Tuning a nanobody against the bacterial RNA-binding protein KhpA

The starting design is a nanobody that sits with all three of its binding loops, CDR1 to CDR3, against KhpA. A structure prediction model supplies every structure and outcome here, so real binding may differ.

Target sequence: MKDLLYAIAAGLVEDKSAINITEDEPDEEGVIVFHLNVAPDDMGRVIGKQGRIAKALRTIMRAGAAKKDQKVSVTIE

Starting nanobody: QLQLVESGGGLVQAGGSMRLSCAASRNTRYYEVGWHRQAPGKQRELVAKISDGITTYADSVKGRFTISRDNTKNTVYLQMNSLKVEDTAVYYCAAEDFLTGNEYWGQGTQVTVSS

In silico complex, binder last:
């Protein structure tokens, strides 16, 4: 799941070298939280107008995780 | 967490106006904030939403309702004009955090339009 999130973020940002992804331990419900950091100037690209990009990113991640019987969440920082 | 408190509801005659307020406990810059309503026996429906200054309205309220945001007060307003009996419902403020994907809901405020 981490590689998928990186691939999505790398397609959205201008500064790929600033992408940093960390993964929390699963919570009590088994949800794995991924923390996506990007360069400040790329924040708007990852969020998109009206959050449309962030919503699409979460939808893709949930779909990929469902194939593996995993529950995931993404926090953009 | 984000807390949302609605106010401004009550009884109004058809053709009248009313303004609802949704006070947020913090700045809502990276949030989509909106109003939903639920009439008795009906499903809850989106009324209006705002993010980044861009507004969206349900067809049934277009031209009569206006959503706006006052960033200095962390408050979102719904100005309702030319009210109709069918606008009678409980109105809920809701917000979605773009950074986390979390949703927050107020407790709702009753709007009753009498003929």
């Amino acid at each position: 799941m981490k590689d998928l999130l990186y691939a999505i973020a790398a397609g959205l940002v201008e500064d790929k070298s600033a992408i940093n992804i960390t993964e929390d331990e699963p919570d009590e419900e088994g949800v794995i939280v991924f923390h996506l950091n990007v360069a400040p100037d790329d924040m708007g690209r990852v969020i998109g107008k009206q959050g449309r990009i962030a919503k699409a990113l979460r939808t893709i991640m949930r779909a990929g995780a469902a194939k593996k019987d995993q529950k995931v969440s993404v926090t953009i920082e | 967490q984000l807390q949302l408190v609605e106010s401004g509801g009550g009884l109004v005659q058809a053709g009248g106006s009313m303004r609802l307020s949704c006070a947020a406990s913090r700045n809502t810059r990276y949030y989509e904030v909106g109003w939903h309503r639920q009439a008795p026996g009906k499903q809850r429906e989106l009324v209006a939403k705002i993010s980044d200054g861009i507004t969206t309205y349900a067809d049934s309220v277009k031209g009569r309702f206006t959503i706006s945001r006052d960033n200095t007060k962390n408050t979102v307003y719904l100005q309702m004009n030319s009210l109709k009996v069918e606008d009678t419902a409980v109105y809920y403020c809701a917000a979605e955090d773009f950074l986390t994907g979390n949703e927050y809901w107020g407790q709702g405020t009753q709007v009753t339009v009498s003929s």

Residues are numbered sequentially along each chain, not by an antibody scheme. In CDR1, Tyr30 rests on target Ile47. In CDR2, Ser51, Asp52 and Ile54 meet the target loop around Gln50. In CDR3, Glu96 forms a salt bridge with target Lys55, while Phe98 and Leu99 lie against target Ile47 and make hydrogen bonds through their backbones. This design is the current lead at the outset, and all mutations are in the nanobody.

What happens on changing glutamate 32 to tyrosine, serine 51 to lysine and glycine 101 to isoleucine?

Prediction: The effect is strongly negative. Glu32 originally pairs with target Lys55, Ser51 rests on target Gln50, and Gly101 grazes target Arg58. The candidate cannot be placed reliably, so its contacts are unknown. Lost charge pairing or added bulk could be responsible.

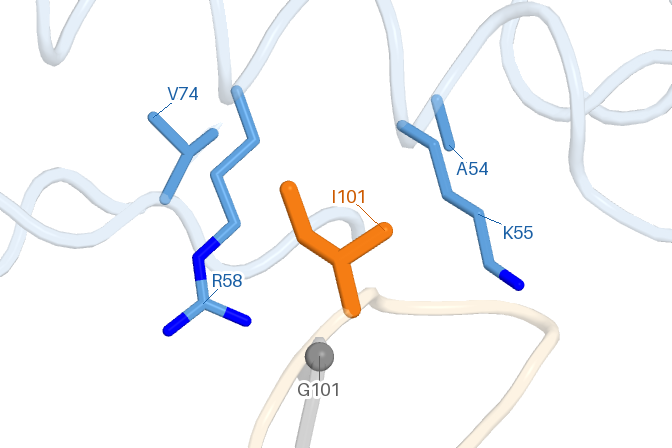
Glycine 101 to isoleucine, with the old residue in gray, the new in orange, and target residues including Lys55 and Arg58 in blue. These views use one predicted model apiece and draw its polar contacts as dashes; some don't hold up in repeat predictions, and the text doesn't count them.

How does a candidate with tyrosine 30 to threonine and leucine 99 to valine fare?

Prediction: A large negative effect is expected. Both original side chains cover target Ile47. Their shorter replacements may not reach this hydrophobic spot, though no dependable structure emerges to show it.

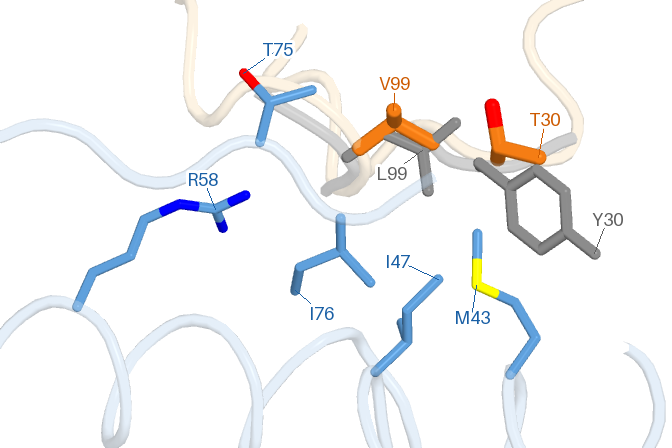
Leucine 99 to valine and tyrosine 30 to threonine, near target Met43, Ile47 and Ile76.

What about serine 51 to arginine with phenylalanine 98 to asparagine?

Prediction: The pair has a strongly negative effect. In the current lead, Phe98 lies across target Ile47, Gln50 and Gly51, and Ser51 also meets that glutamine. The candidate's placement is uncertain. A small polar amide is probably a poor substitute for the ring, but the arginine may contribute too.

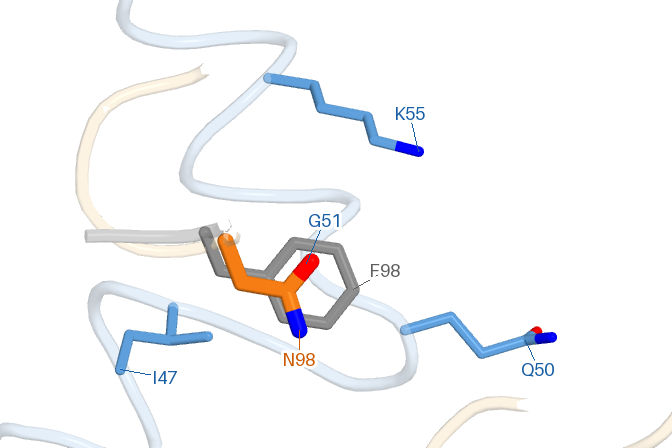
Phenylalanine 98 to asparagine, overlaid on the earlier design's pose beside target Ile47, Gln50 and Gly51.

What follows from serine 51 to leucine and threonine 100 to glutamine?

Prediction: The effect is negative by a wide margin. Ser51 sits against target Gln50, while Thr100 only brushes target Arg58 and the stretch from Ser73 to Thr75. Larger side chains might crowd these sites, but without a trustworthy arrangement of the complex the cause stays open.

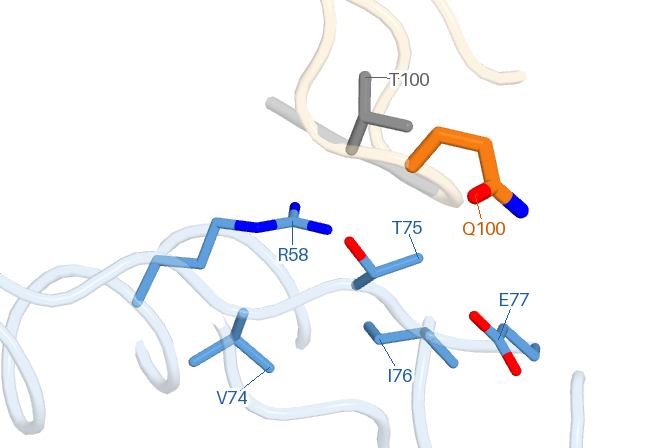
Threonine 100 to glutamine, with target Arg58, Val74 and Thr75.

What does phenylalanine 98 to isoleucine do alone?

Prediction: Its effect is negative. With the ring gone from target Ile47, Gln50 and Gly51, the nanobody has no well-defined position. Isoleucine is also hydrophobic, which suggests that this surface needs the breadth or flatness of phenylalanine as well.

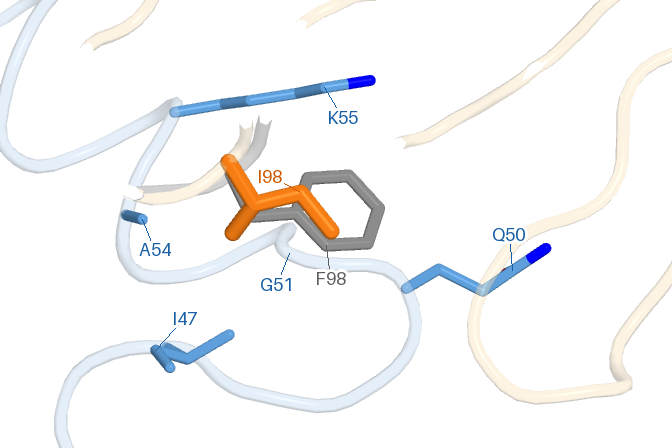
Phenylalanine 98 to isoleucine, among target Ile47, Gln50, Gly51 and Lys55.

How does the design respond to leucine 99 to arginine?

Prediction: The effect is strongly positive, and this candidate becomes the current lead. Arg99 gives up leucine's packing against target Ile47 but keeps both backbone hydrogen bonds, one to target Arg58 and one to the backbone of target Ile76, in a strand. Nanobody Tyr30 also gains contact with target Met43. A long side chain with a polar tip may let the loops settle better, although the contacts do not fully explain so large a gain.

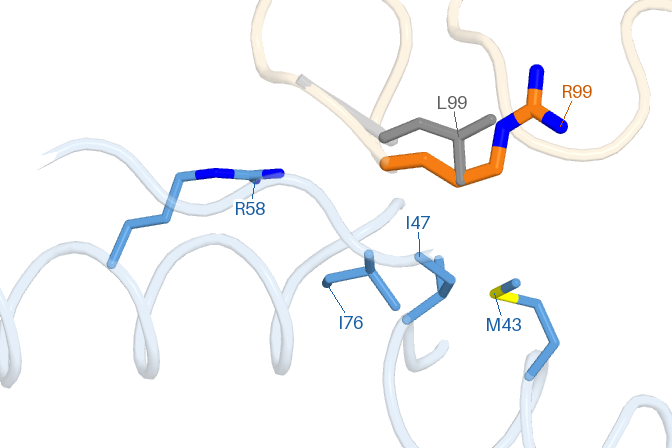
Leucine 99 to arginine, with target Met43, Ile47, Arg58 and Ile76.

What comes of changing glutamate 96 to leucine?

Prediction: The effect is about neutral, and the current lead keeps Glu96. Leucine loses the salt bridge to target Lys55 and makes no lasting contact in its place. That charge pair apparently adds little, perhaps because water competes for both partners.

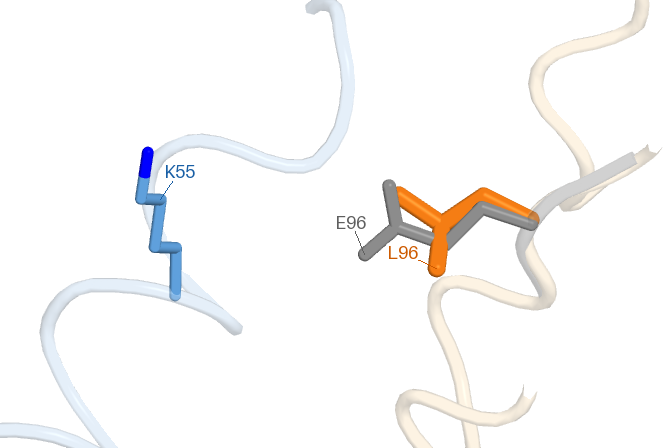
Glutamate 96 to leucine, beside target Lys55.

How do tyrosine 30 to methionine, serine 51 to histidine and arginine 99 to serine act together?

Prediction: Together they have a large negative effect. The candidate replaces the ring lying on target Met43 and Ile47, enlarges a residue next to target Gln50, and removes the newly adopted arginine. Its docking is too uncertain to show which change matters most.

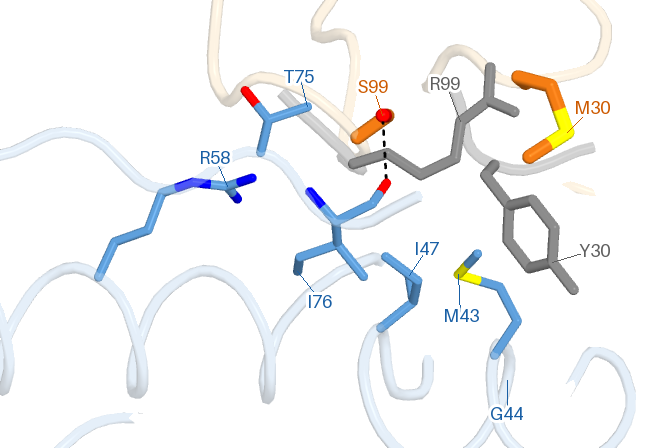
Arginine 99 to serine and tyrosine 30 to methionine, near target Met43, Ile47 and Arg58.

What does phenylalanine 98 to asparagine do by itself?

Prediction: A strongly negative effect results. In the current lead, Phe98 spans target Ile47, Gln50, Gly51 and Lys55, whereas asparagine yields no reliable complex. This mutation is therefore damaging even without a change at position 51, probably because it removes a broad nonpolar surface.

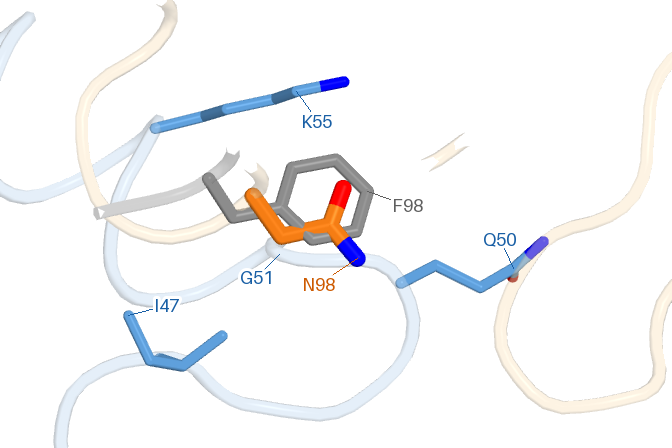
Phenylalanine 98 to asparagine, superimposed on the earlier design's pose with target Ile47, Gln50, Gly51 and Lys55.

What if isoleucine 54 to glutamate, glutamate 96 to tryptophan and phenylalanine 98 to leucine are combined?

Prediction: The effect is heavily negative. The mutations alter Ile54, which leans on target Lys49 and Gln50, along with the partner of target Lys55 and the ring over target Ile47. Where the candidate sits is unclear. Earlier results make the lost ring a likely cause, but it is not isolated here.

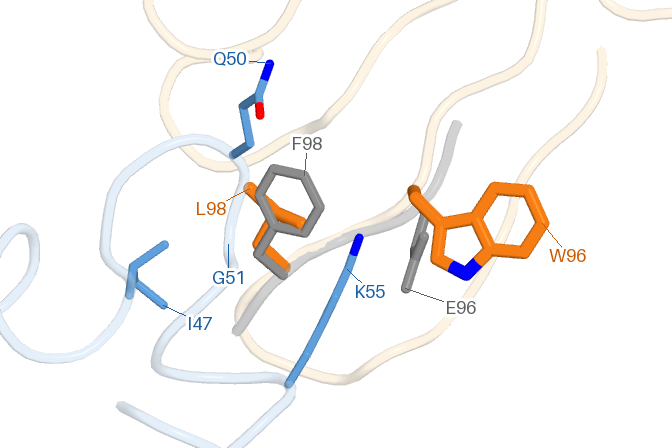
Phenylalanine 98 to leucine and glutamate 96 to tryptophan, with target Ile47, Gln50 and Lys55.

What is the result of serine 51 to alanine with glutamate 103 to threonine?

Prediction: The effect is positive, and both mutations enter the current lead. Ser51 only skims target Gln50 by this stage, whereas Ala51 nestles against it. Position 103 makes no steady target contact before or after. A small methyl group may fit better than a hydroxyl-bearing side chain, though removing the charge at 103 could also help.

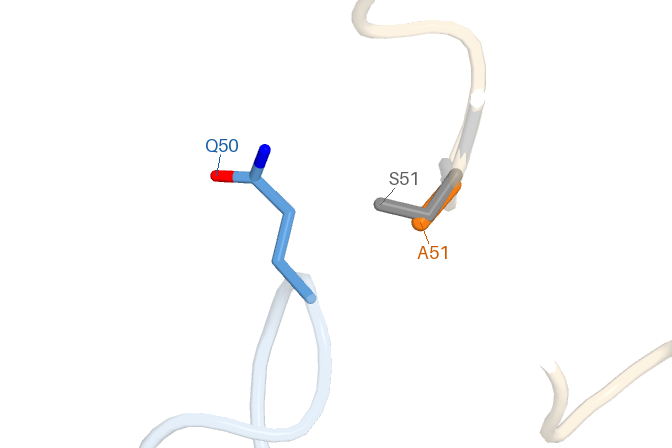
Serine 51 to alanine, next to target Gln50.

How does the combination of arginine 29 to glutamate, glycine 101 to aspartate and asparagine 102 to arginine fare?

Prediction: A positive effect is expected, and all three are carried forward. Asp101 presses against target Arg58, which glycine hardly reaches, and an acidic group plausibly suits that basic neighbor. Positions 29 and 102 still lack lasting target contacts, but they could act through loop shape or overall charge.

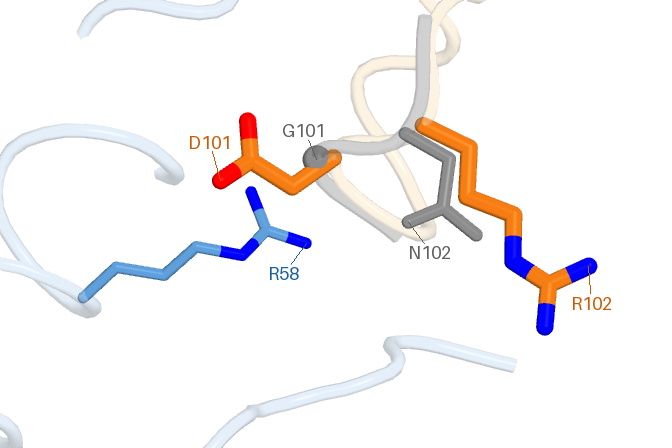
Glycine 101 to aspartate and asparagine 102 to arginine, with target Arg58.

What happens with tyrosine 30 to phenylalanine and aspartate 52 to alanine?

Prediction: The effect is strongly negative. Phe30 retains tyrosine's contacts with target Met43, Gly44 and Ile47, and nanobody Arg99 gains one with that isoleucine. However, Asp52 lies against target Lys49 and hydrogen bonds to the backbone of target Gln50, while alanine scarcely reaches either. That loss is the likelier cause, although the missing tyrosine hydroxyl cannot be excluded.

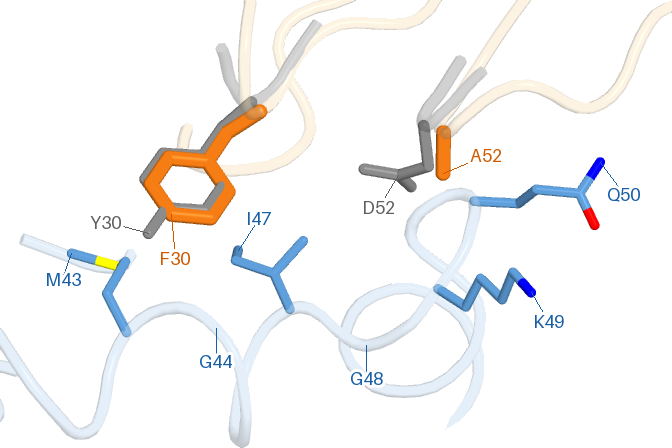
Tyrosine 30 to phenylalanine and aspartate 52 to alanine, near target Met43, Ile47, Lys49 and Gln50.

And aspartate 52 to arginine on its own?

Prediction: This has a large negative effect. Arg52 loses aspartate's hold on target Lys49 and Gln50 and only grazes target Gly44 and Gly48. A long positive side chain seems ill suited to a site where a short acid sits beside a lysine and bonds to the backbone.

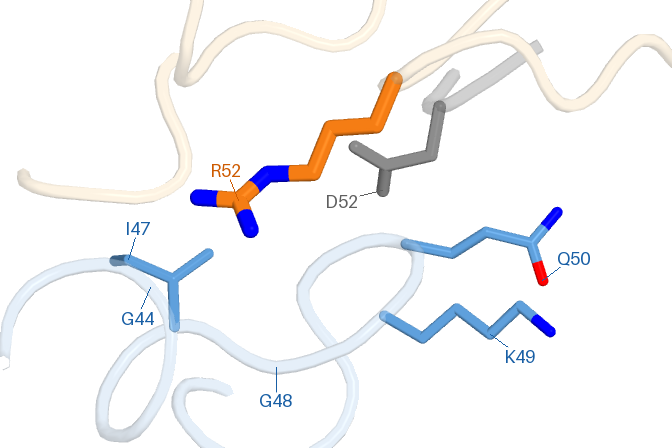
Aspartate 52 to arginine, with target Gly44, Gly48, Lys49 and Gln50.

What does changing arginine 99 to leucine, the starting residue, do now?

Prediction: The reversal is strongly negative in effect. Leucine keeps both backbone hydrogen bonds and rests on target Ile47 and Ile76, but loses the contact that arginine now makes with target Met43. Arginine's reach or charge appears to matter more here than leucine's hydrophobic packing.

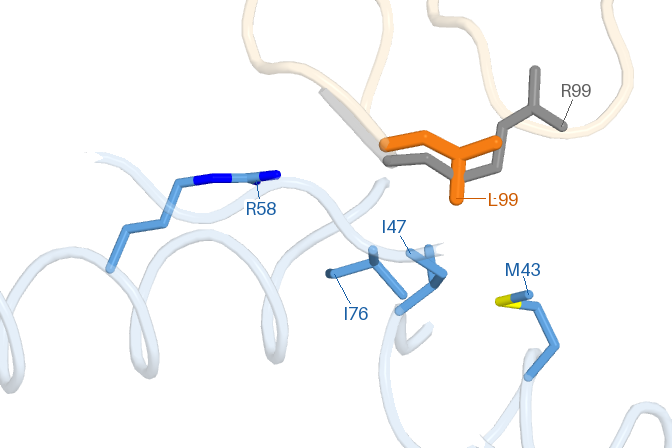
Arginine 99 to leucine, among target Met43, Ile47, Arg58 and Ile76.

What follows from aspartate 52 to isoleucine, arginine 99 to glutamate and threonine 100 to aspartate?

Prediction: The effect is sharply negative, and the current lead stands. The candidate removes the side chain that bonds to target Gln50, reverses the charge near target Met43, and adds an acid beside target Val74 and Thr75. No convincing complex is found. The first two changes affect positions already seen to be sensitive, but their shares cannot be separated.

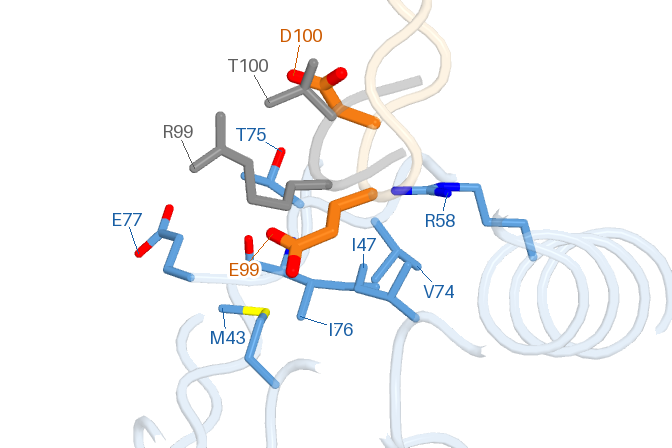
Arginine 99 to glutamate and threonine 100 to aspartate, overlaid on the earlier design's pose with target Met43, Arg58 and Thr75.

The best design overall combines arginine 29 to glutamate, serine 51 to alanine, leucine 99 to arginine, glycine 101 to aspartate, asparagine 102 to arginine and glutamate 103 to threonine. Relative to the start, the predicted effect is strongly positive, and the interface is modelled with confidence.

Final nanobody: QLQLVESGGGLVQAGGSMRLSCAASRNTEYYEVGWHRQAPGKQRELVAKIADGITTYADSVKGRFTISRDNTKNTVYLQMNSLKVEDTAVYYCAAEDFRTDRTYWGQGTQVTVSS

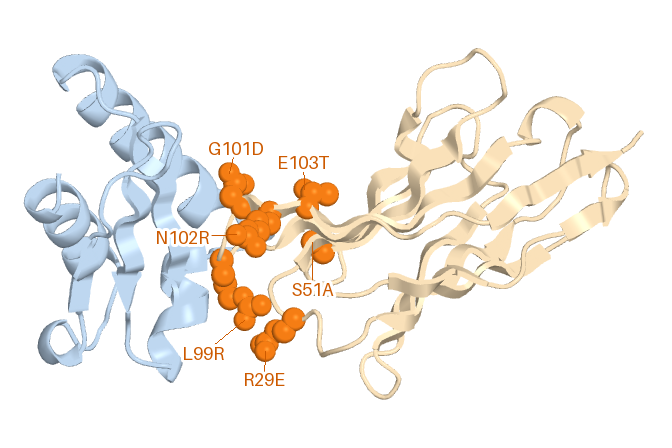
The whole final complex, with KhpA in pale blue, the nanobody in pale orange and side chains that differ from the start as orange spheres.

Against KhpA, the predictions favor aromatic rings over the helical surface around target Ile47: phenylalanine at nanobody position 98 and, less certainly, tyrosine at 30. They favor arginine at 99, reaching target Met43 while its backbone bonds to target Arg58 and Ile76. At the target's Lys49 and Gln50 loop, they favor aspartate at nanobody position 52, with Ile54 packing alongside. A small residue at 51 and an acid at 101 facing target Arg58 also look useful, though both are supported only by combined mutations. The salt bridge from nanobody Glu96 appears dispensable.

The predictions argue against trading the ring at 98 for a branched or small polar side chain, replacing Asp52, or returning to leucine at 99. Bulky residues at 51 also deserve caution, since every candidate carrying one fares much worse, although always alongside other mutations.